# Mutations at a nanobody interface with TLP18.3, Psb32 and MOLO-1 founding protein of phosphatase

Target, from Actinoplanes: MTVGDVTPLEQPVDSPFSTRQLLRLDEALRVADRVTGLNFSIYLGPLEDPSRESAEKLHAQTRDPRRAVLIAVSPEQRKLEIITGSDARKRISDRDAKLAGLSMAASFGGGDLAGGLMIGIDQLASHAGRA

Starting nanobody, numbered sequentially along its chain: QVQLVESGGGLVQAGDSLRLACAASGITDDLRTVGWFRQAPGKEREYIARIYTKIGIAYYADSVKGRYTISRDNAKNTAYLQMNSLKPEDTANYYCAAGLVATIDTSESVFDYWGQGTQVTVSS

Here is the predicted structure of the unmutated complex.
Amino acid sequence: MTVGDVTPLEQPVDSPFSTRQLLRLDEALRVADRVTGLNFSIYLGPLEDPSRESAEKLHAQTRDPRRAVLIAVSPEQRKLEIITGSDARKRISDRDAKLAGLSMAASFGGGDLAGGLMIGIDQLASHAGRA
Amino acid sequence: QVQLVESGGGLVQAGDSLRLACAASGITDDLRTVGWFRQAPGKEREYIARIYTKIGIAYYADSVKGRYTISRDNAKNTAYLQMNSLKPEDTANYYCAAGLVATIDTSESVFDYWGQGTQVTVSS
């Protein structure tokens, strides 16, 4: 066996997430989808003003927007938007989404972006319930 | 059960831009990553970029960082590779690949589906 048996790995130099955080977030999203029957996804990047409208455009580009739950975050702009499609909104009320957003924002303010996102996914999925 | 078809390759001059597309068809709901590899003549196929479909974060090999941008239109099941400031050394056959598992491993073995490739030739 040579030292070169180790495959090349991506380095998270330009990512706000460590390798472990990225994989945990992907798994959390996959579990939420499976349990709820909805389509959870994250957008991380700049949001044009007004951020709500910008996030709504992003949500419209998701697969099956009616079942989609998009968590759009811009840490540099300190913006967070949670957009639910028409079917998802029947299971996650605007009040539920706002409460989850407050929990995430608290974690983001403490410097824990990945932890905040995982809390938000869990709370939103809990409100939606089992499919 | 997923088929990937690349398009957009061609002959361009150094300094030009080119946009490749990778259309996915079949049962695509379980794809976790979509990426691009390239193979220059006489060389091994090399990883150049990947996007994680649920999180929408992209990663790039150092050789193309700053010049290439990967994006995805989830509604169309299509990934794009925007290539700017092309150089003759970017001449290669470009392959789209997709993975069922989210991983940071960039080896070919972690990608479950592959396209047939599209040729990009950059003349000086």

All structures and binding changes described here are computed predictions rather than measurements.

## Trial 1: R50K

In the starting design, the first reference, CDR2 residue R50 forms a salt bridge with target E10. R50K is expected to weaken binding. Lysine keeps the charge but makes no steady contact, and binder Y47 and Y52 also lose their hydrogen bonds to E10. Arginine's longer reach probably holds this polar cluster together.

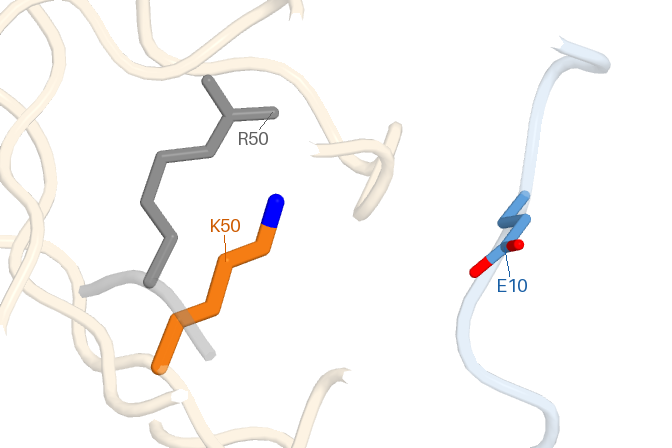
R50K beside target E10, with the old side chain gray, the new one orange and target residues blue. Dashes in these pictures mark polar contacts in a single prediction; some don't hold up in repeat predictions, and the text doesn't count them.

## Trial 2: Y59I/T106Y

CDR2 residue Y59 lies against target E10, P12, S15 and L22, hydrogen-bonding to S15, while T106 in CDR3 touches E10 and bonds to the P8 backbone. Set against the reference, Y59I/T106Y is a stronger predicted binder and replaces it.

I59 now meets target V13 and S15, and Y106 meets V13 and hydrogen-bonds to Q11. The pose shifts: binder R50 gives up its salt bridge, while binder G56 gains backbone hydrogen bonds with target I42 and L44. This strand pairing may explain the gain, though neither mutation can be credited alone.

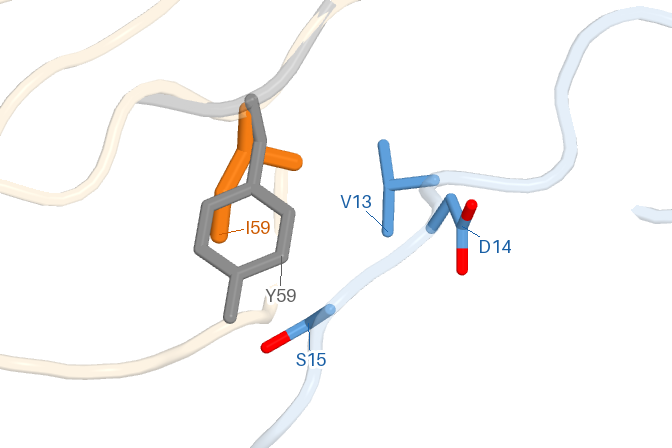
Y59I near target V13, D14 and S15, with the old binder laid onto the new pose.

## Trial 3: Y52M/K54W

In CDR2, Y52 rests on target L22. K54 lies along target L29 and R30, forms a salt bridge with D33, and hydrogen-bonds to N39 and the backbones of F40 and I42. Predicted binding of Y52M/K54W is impaired. M52 only grazes L22, and W54 covers helix residues L22, L25, D26 and L29 without lysine's polar bonds. Either loss could be responsible.

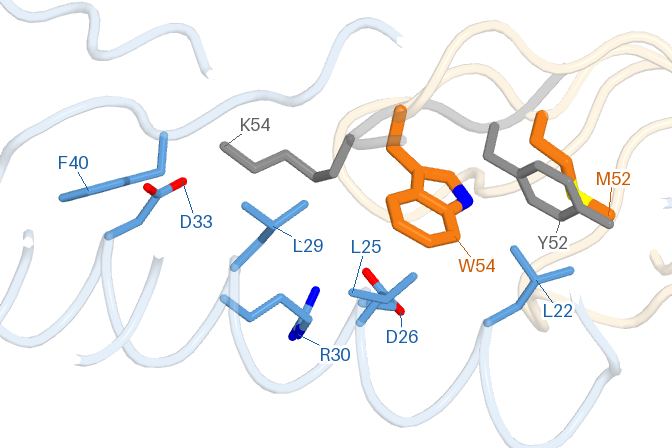
Y52M/K54W among target L22, L25, D26, L29, R30, D33 and F40.

## Trial 4: L31P/R32N/T103I

In CDR1, L31 brushes target R30, and R32 forms a salt bridge with D26 while lying against the like-charged R30. T103 in CDR3 hydrogen-bonds to target T19. Modelled with the target, L31P/R32N/T103I appears to be a far weaker binder. It has no reliable pose from which to read contacts. Proline may distort CDR1, asparagine lacks arginine's charge, and isoleucine lacks threonine's hydroxyl, but these effects cannot be separated.

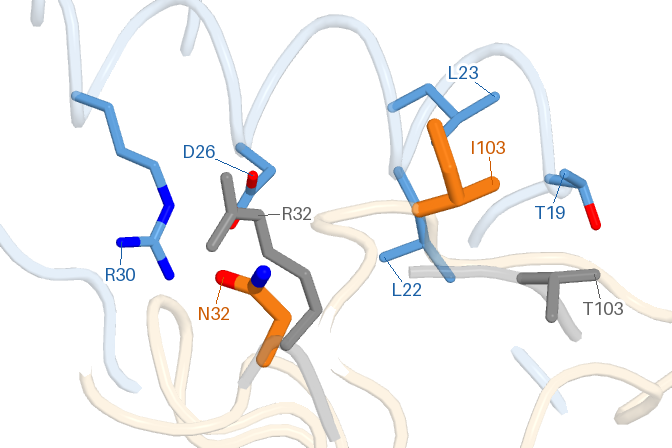
R32N and T103I near target T19, L22, L23, D26 and R30, with the variant laid onto the earlier pose.

## Trial 5: G56T

CDR2 residue G56 pairs with target I42 and L44 through its backbone alone. With G56T, predicted binding goes up, and the variant becomes the reference. Threonine keeps the pairing and adds contact with target Y43, while binder I55 gains target L29 and binder D29 recovers a salt bridge with target R63. A β-branched residue favors an extended backbone, so threonine plausibly steadies the paired strand.

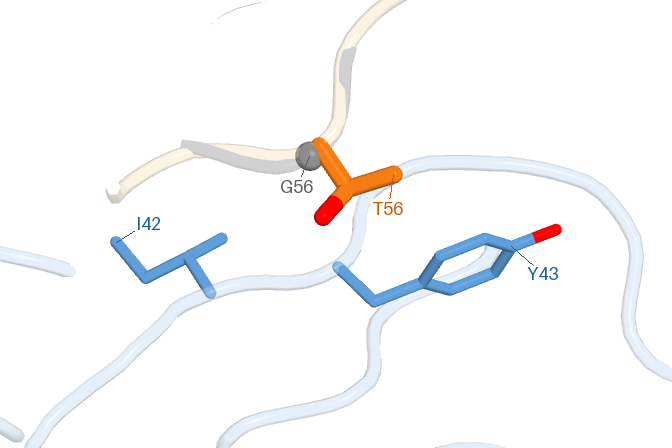
G56T beside target I42 and Y43.

## Trial 6: T56A/T103S

Binder T56 pairs with the target strand and touches Y43, while binder T103 hydrogen-bonds to target T19. In silico, T56A/T103S looks like a large downgrade. A56 still touches Y43 but loses the backbone bond to L44, and S103 scarcely reaches T19. Both mutations remove β-branching, which may loosen the local geometry. Small size alone cannot explain the lost L44 bond, since glycine makes it.

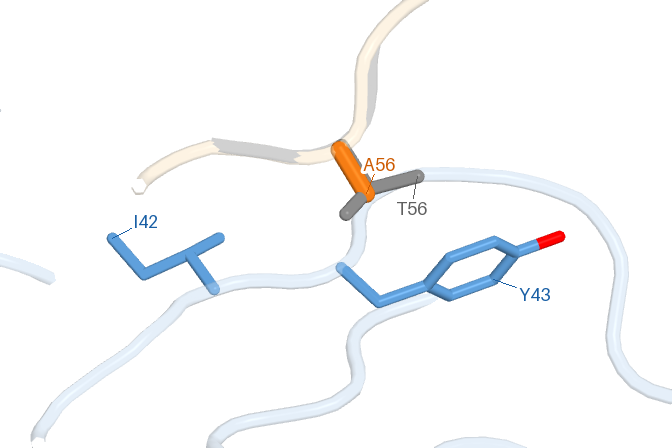
T56A beside target I42 and Y43.

## Trial 7: I57L/Y106T/V110T

CDR2 residue I57 sits against target P16, F17 and L44. In CDR3, Y106 now touches target V13, and V110 has no steady partner. I57L/Y106T/V110T is expected to improve binding and is carried forward as the reference.

L57 keeps P16 and F17, the restored T106 only skims the target, and T110 makes no lasting contact. Binder A102 and I104 gain target L22 and S15, respectively. CDR3 may settle more closely, but the contacts do not single out a cause. Tyrosine at 106 is evidently dispensable here.

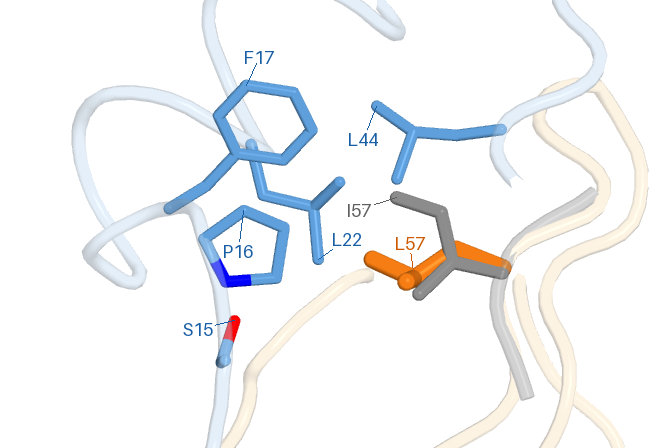
I57L among target S15, P16, F17, L22 and L44.

## Trial 8: K54I

CDR2 residue K54 reaches past target L29 and R30 to bond with D33, N39 and F40. Compared with the reference, K54I is a weaker predicted binder. Isoleucine retains L29, R30 and the backbone bond to I42, but loses the other polar links, and binder T53 stops bonding to R30. Lysine's charged tip therefore seems to supply something hydrophobic contact cannot replace.

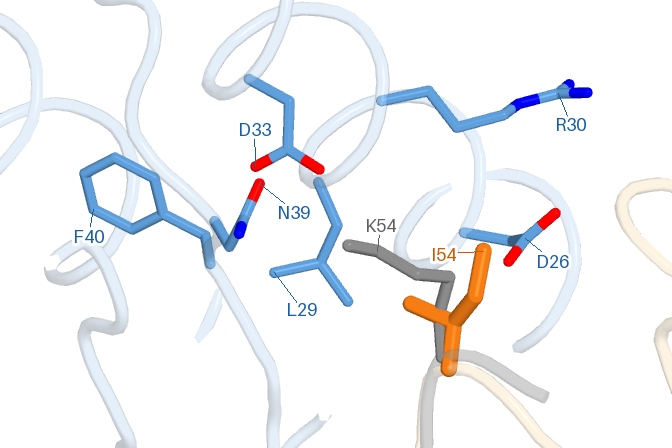
K54I among target D26, L29, R30, D33, N39 and F40.

## Trial 9: L57Y/T103Q

L57 in CDR2 contacts target P16 and F17, and T103 in CDR3 bonds to target T19. For L57Y/T103Q, modelled binding is impaired. Y57 adds contact with target L44 and a hydrogen bond to S15, but Q103 merely brushes L22, and both it and binder I104 lose their bonds to T19. That lost attachment may outweigh tyrosine's gains, although neither mutation is tested alone.

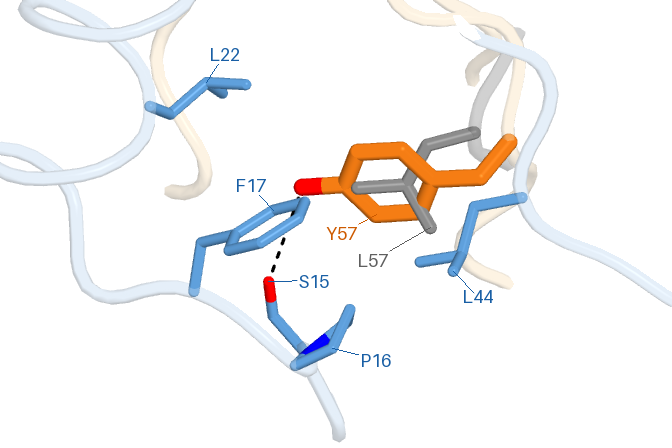
L57Y among target S15, P16, F17, L22 and L44.

## Trial 10: K54T

Binder K54 links target helix residue D33 with strand residues N39 and F40, its stem lying on L29 and R30. The modelled K54T variant appears to bind far more weakly. Threonine keeps the backbone bond to I42 and finds a hydrogen bond to target D26, but loses the rest. Giving up the stem contacts as well as the charge may be why it fares worse than isoleucine.

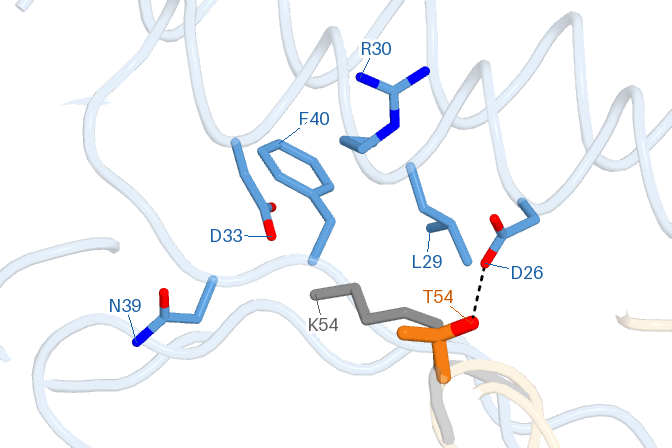
K54T among target D26, L29, R30, D33, N39 and F40.

## Trial 11: T56F/I104F/S107D

T56 in CDR2 lies along the target strand. In CDR3, I104 contacts target V13, S15 and S18 and bonds through its backbone to T19, while S107 grazes E10. With T56F/I104F/S107D, predicted binding goes down.

F56 preserves the pairing and touches target S41, Y43 and L70, F104 spreads from P12 to L22, and D107 has no steady contact. Binder L57, I59 and T103 lose target F17, V13 and T19, respectively. The rings may displace their neighbors, and aspartate may be repelled by E10.

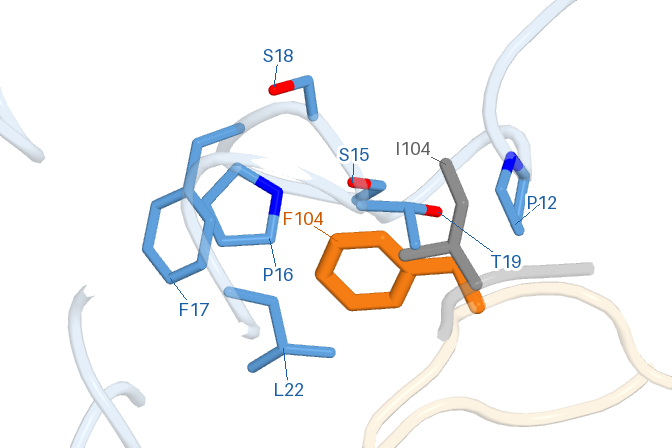
I104F among target P12, S15, P16, F17, S18, T19 and L22.

## Trial 12: I55F

CDR2 residue I55 nestles between target helix residues L25 and L29 and strand residue I42. Computationally, I55F looks like a downgrade. Phenylalanine keeps these partners and adds L22 and D26, so the contacts do not explain the decline. A rigid ring may fit this groove less comfortably than a compact aliphatic side chain.

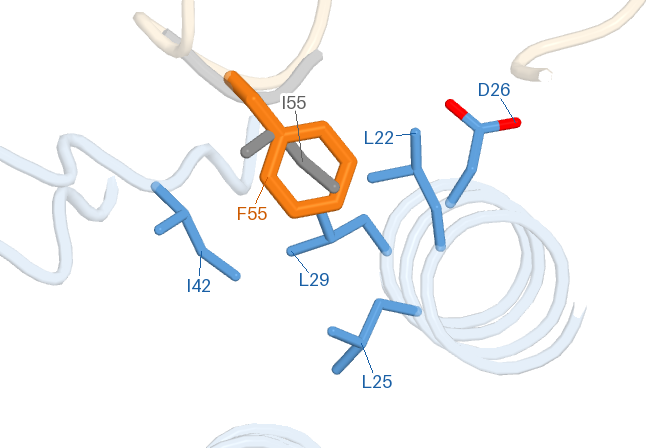
I55F among target L22, L25, D26, L29 and I42.

## Trial 13: S107K

CDR3 residue S107 makes only glancing contact with target E10. S107K is expected to leave binding about as it is, and the reference stands. Lysine rests against E10 without forming a salt bridge, suggesting that an opposite charge gains little at this peripheral position.

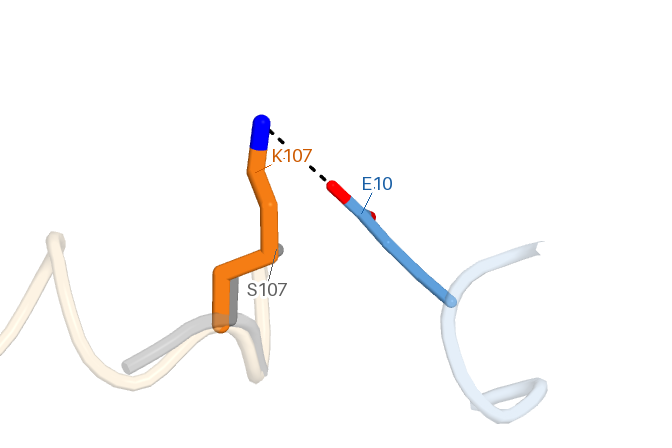
S107K beside target E10.

## Trial 14: K54R/I55D/I104Y

In CDR2, K54 bonds to target D33, N39 and F40, and I55 occupies the hydrophobic groove. I104 in CDR3 lies on the target loop around S15. Relative to the reference, K54R/I55D/I104Y is a far weaker predicted binder, with no dependable pose. Burying aspartate among target L25, L29 and I42, close to acidic D26, is a plausible cause, but the bulkier arginine and tyrosine may contribute.

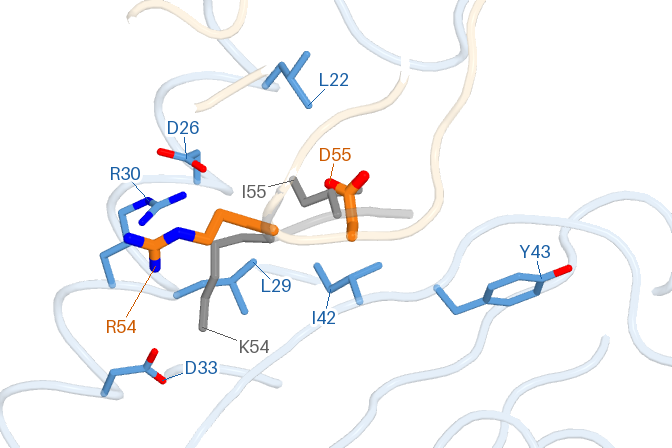
K54R and I55D near target L22, D26, L29, R30, D33, I42 and Y43, with the variant laid onto the earlier pose.

## Trial 15: R32Y

CDR1 residue R32 forms a salt bridge with target D26 while lying close to positively charged R30. Predicted binding of R32Y is impaired. Tyrosine touches both residues but cannot form the bridge, and binder I104 loses target S15 and S18. Attraction to D26 appears to be worth more than relief from repulsion by R30.

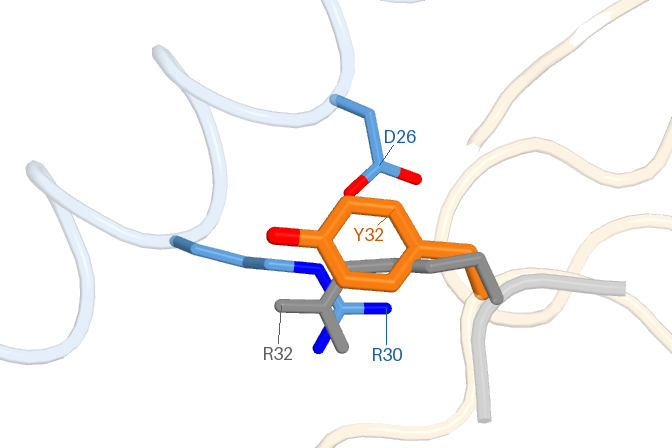
R32Y beside target D26 and R30.

## What the predictions favor

The best design comes from trial 7 and carries G56T/I57L/Y59I/V110T. Its interface is confidently modelled, and its predicted binding is far better than that of the starting nanobody.

Final sequence: QVQLVESGGGLVQAGDSLRLACAASGITDDLRTVGWFRQAPGKEREYIARIYTKITLAIYADSVKGRYTISRDNAKNTAYLQMNSLKPEDTANYYCAAGLVATIDTSESTFDYWGQGTQVTVSS

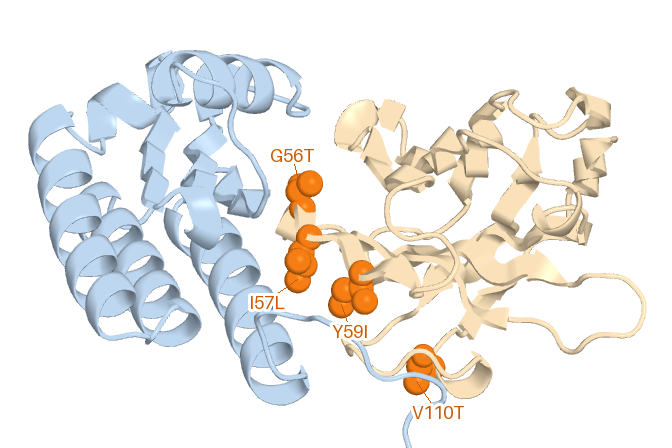
The final complex, with the target pale blue, the binder pale orange and side chains that differ from the start as orange spheres.

The predictions favor a CDR2 that pairs with the target strand at I42 and L44, preferably with threonine at binder position 56. Beside it, position 55 suits a compact hydrophobic residue against target L25, L29 and I42, and position 54 suits lysine, long enough to reach target D33, N39 and F40. Arginine at binder position 32 complements target D26.

The best design also covers target L22 with Y52 and A102, and the V13 to S18 loop with aliphatic residues at 57, 59 and 104. Its T103 and the I104 backbone bond to target T19. The evidence for these positions is less direct, because those that are mutated always change in combination.

The predictions argue against removing the positive charge at binder position 32 or 54 and against phenylalanine at 55. More tentatively, they disfavor an acid at 55, an aromatic ring at 104 and replacement of T103. Larger side chains often touch more of this target without improving predicted binding.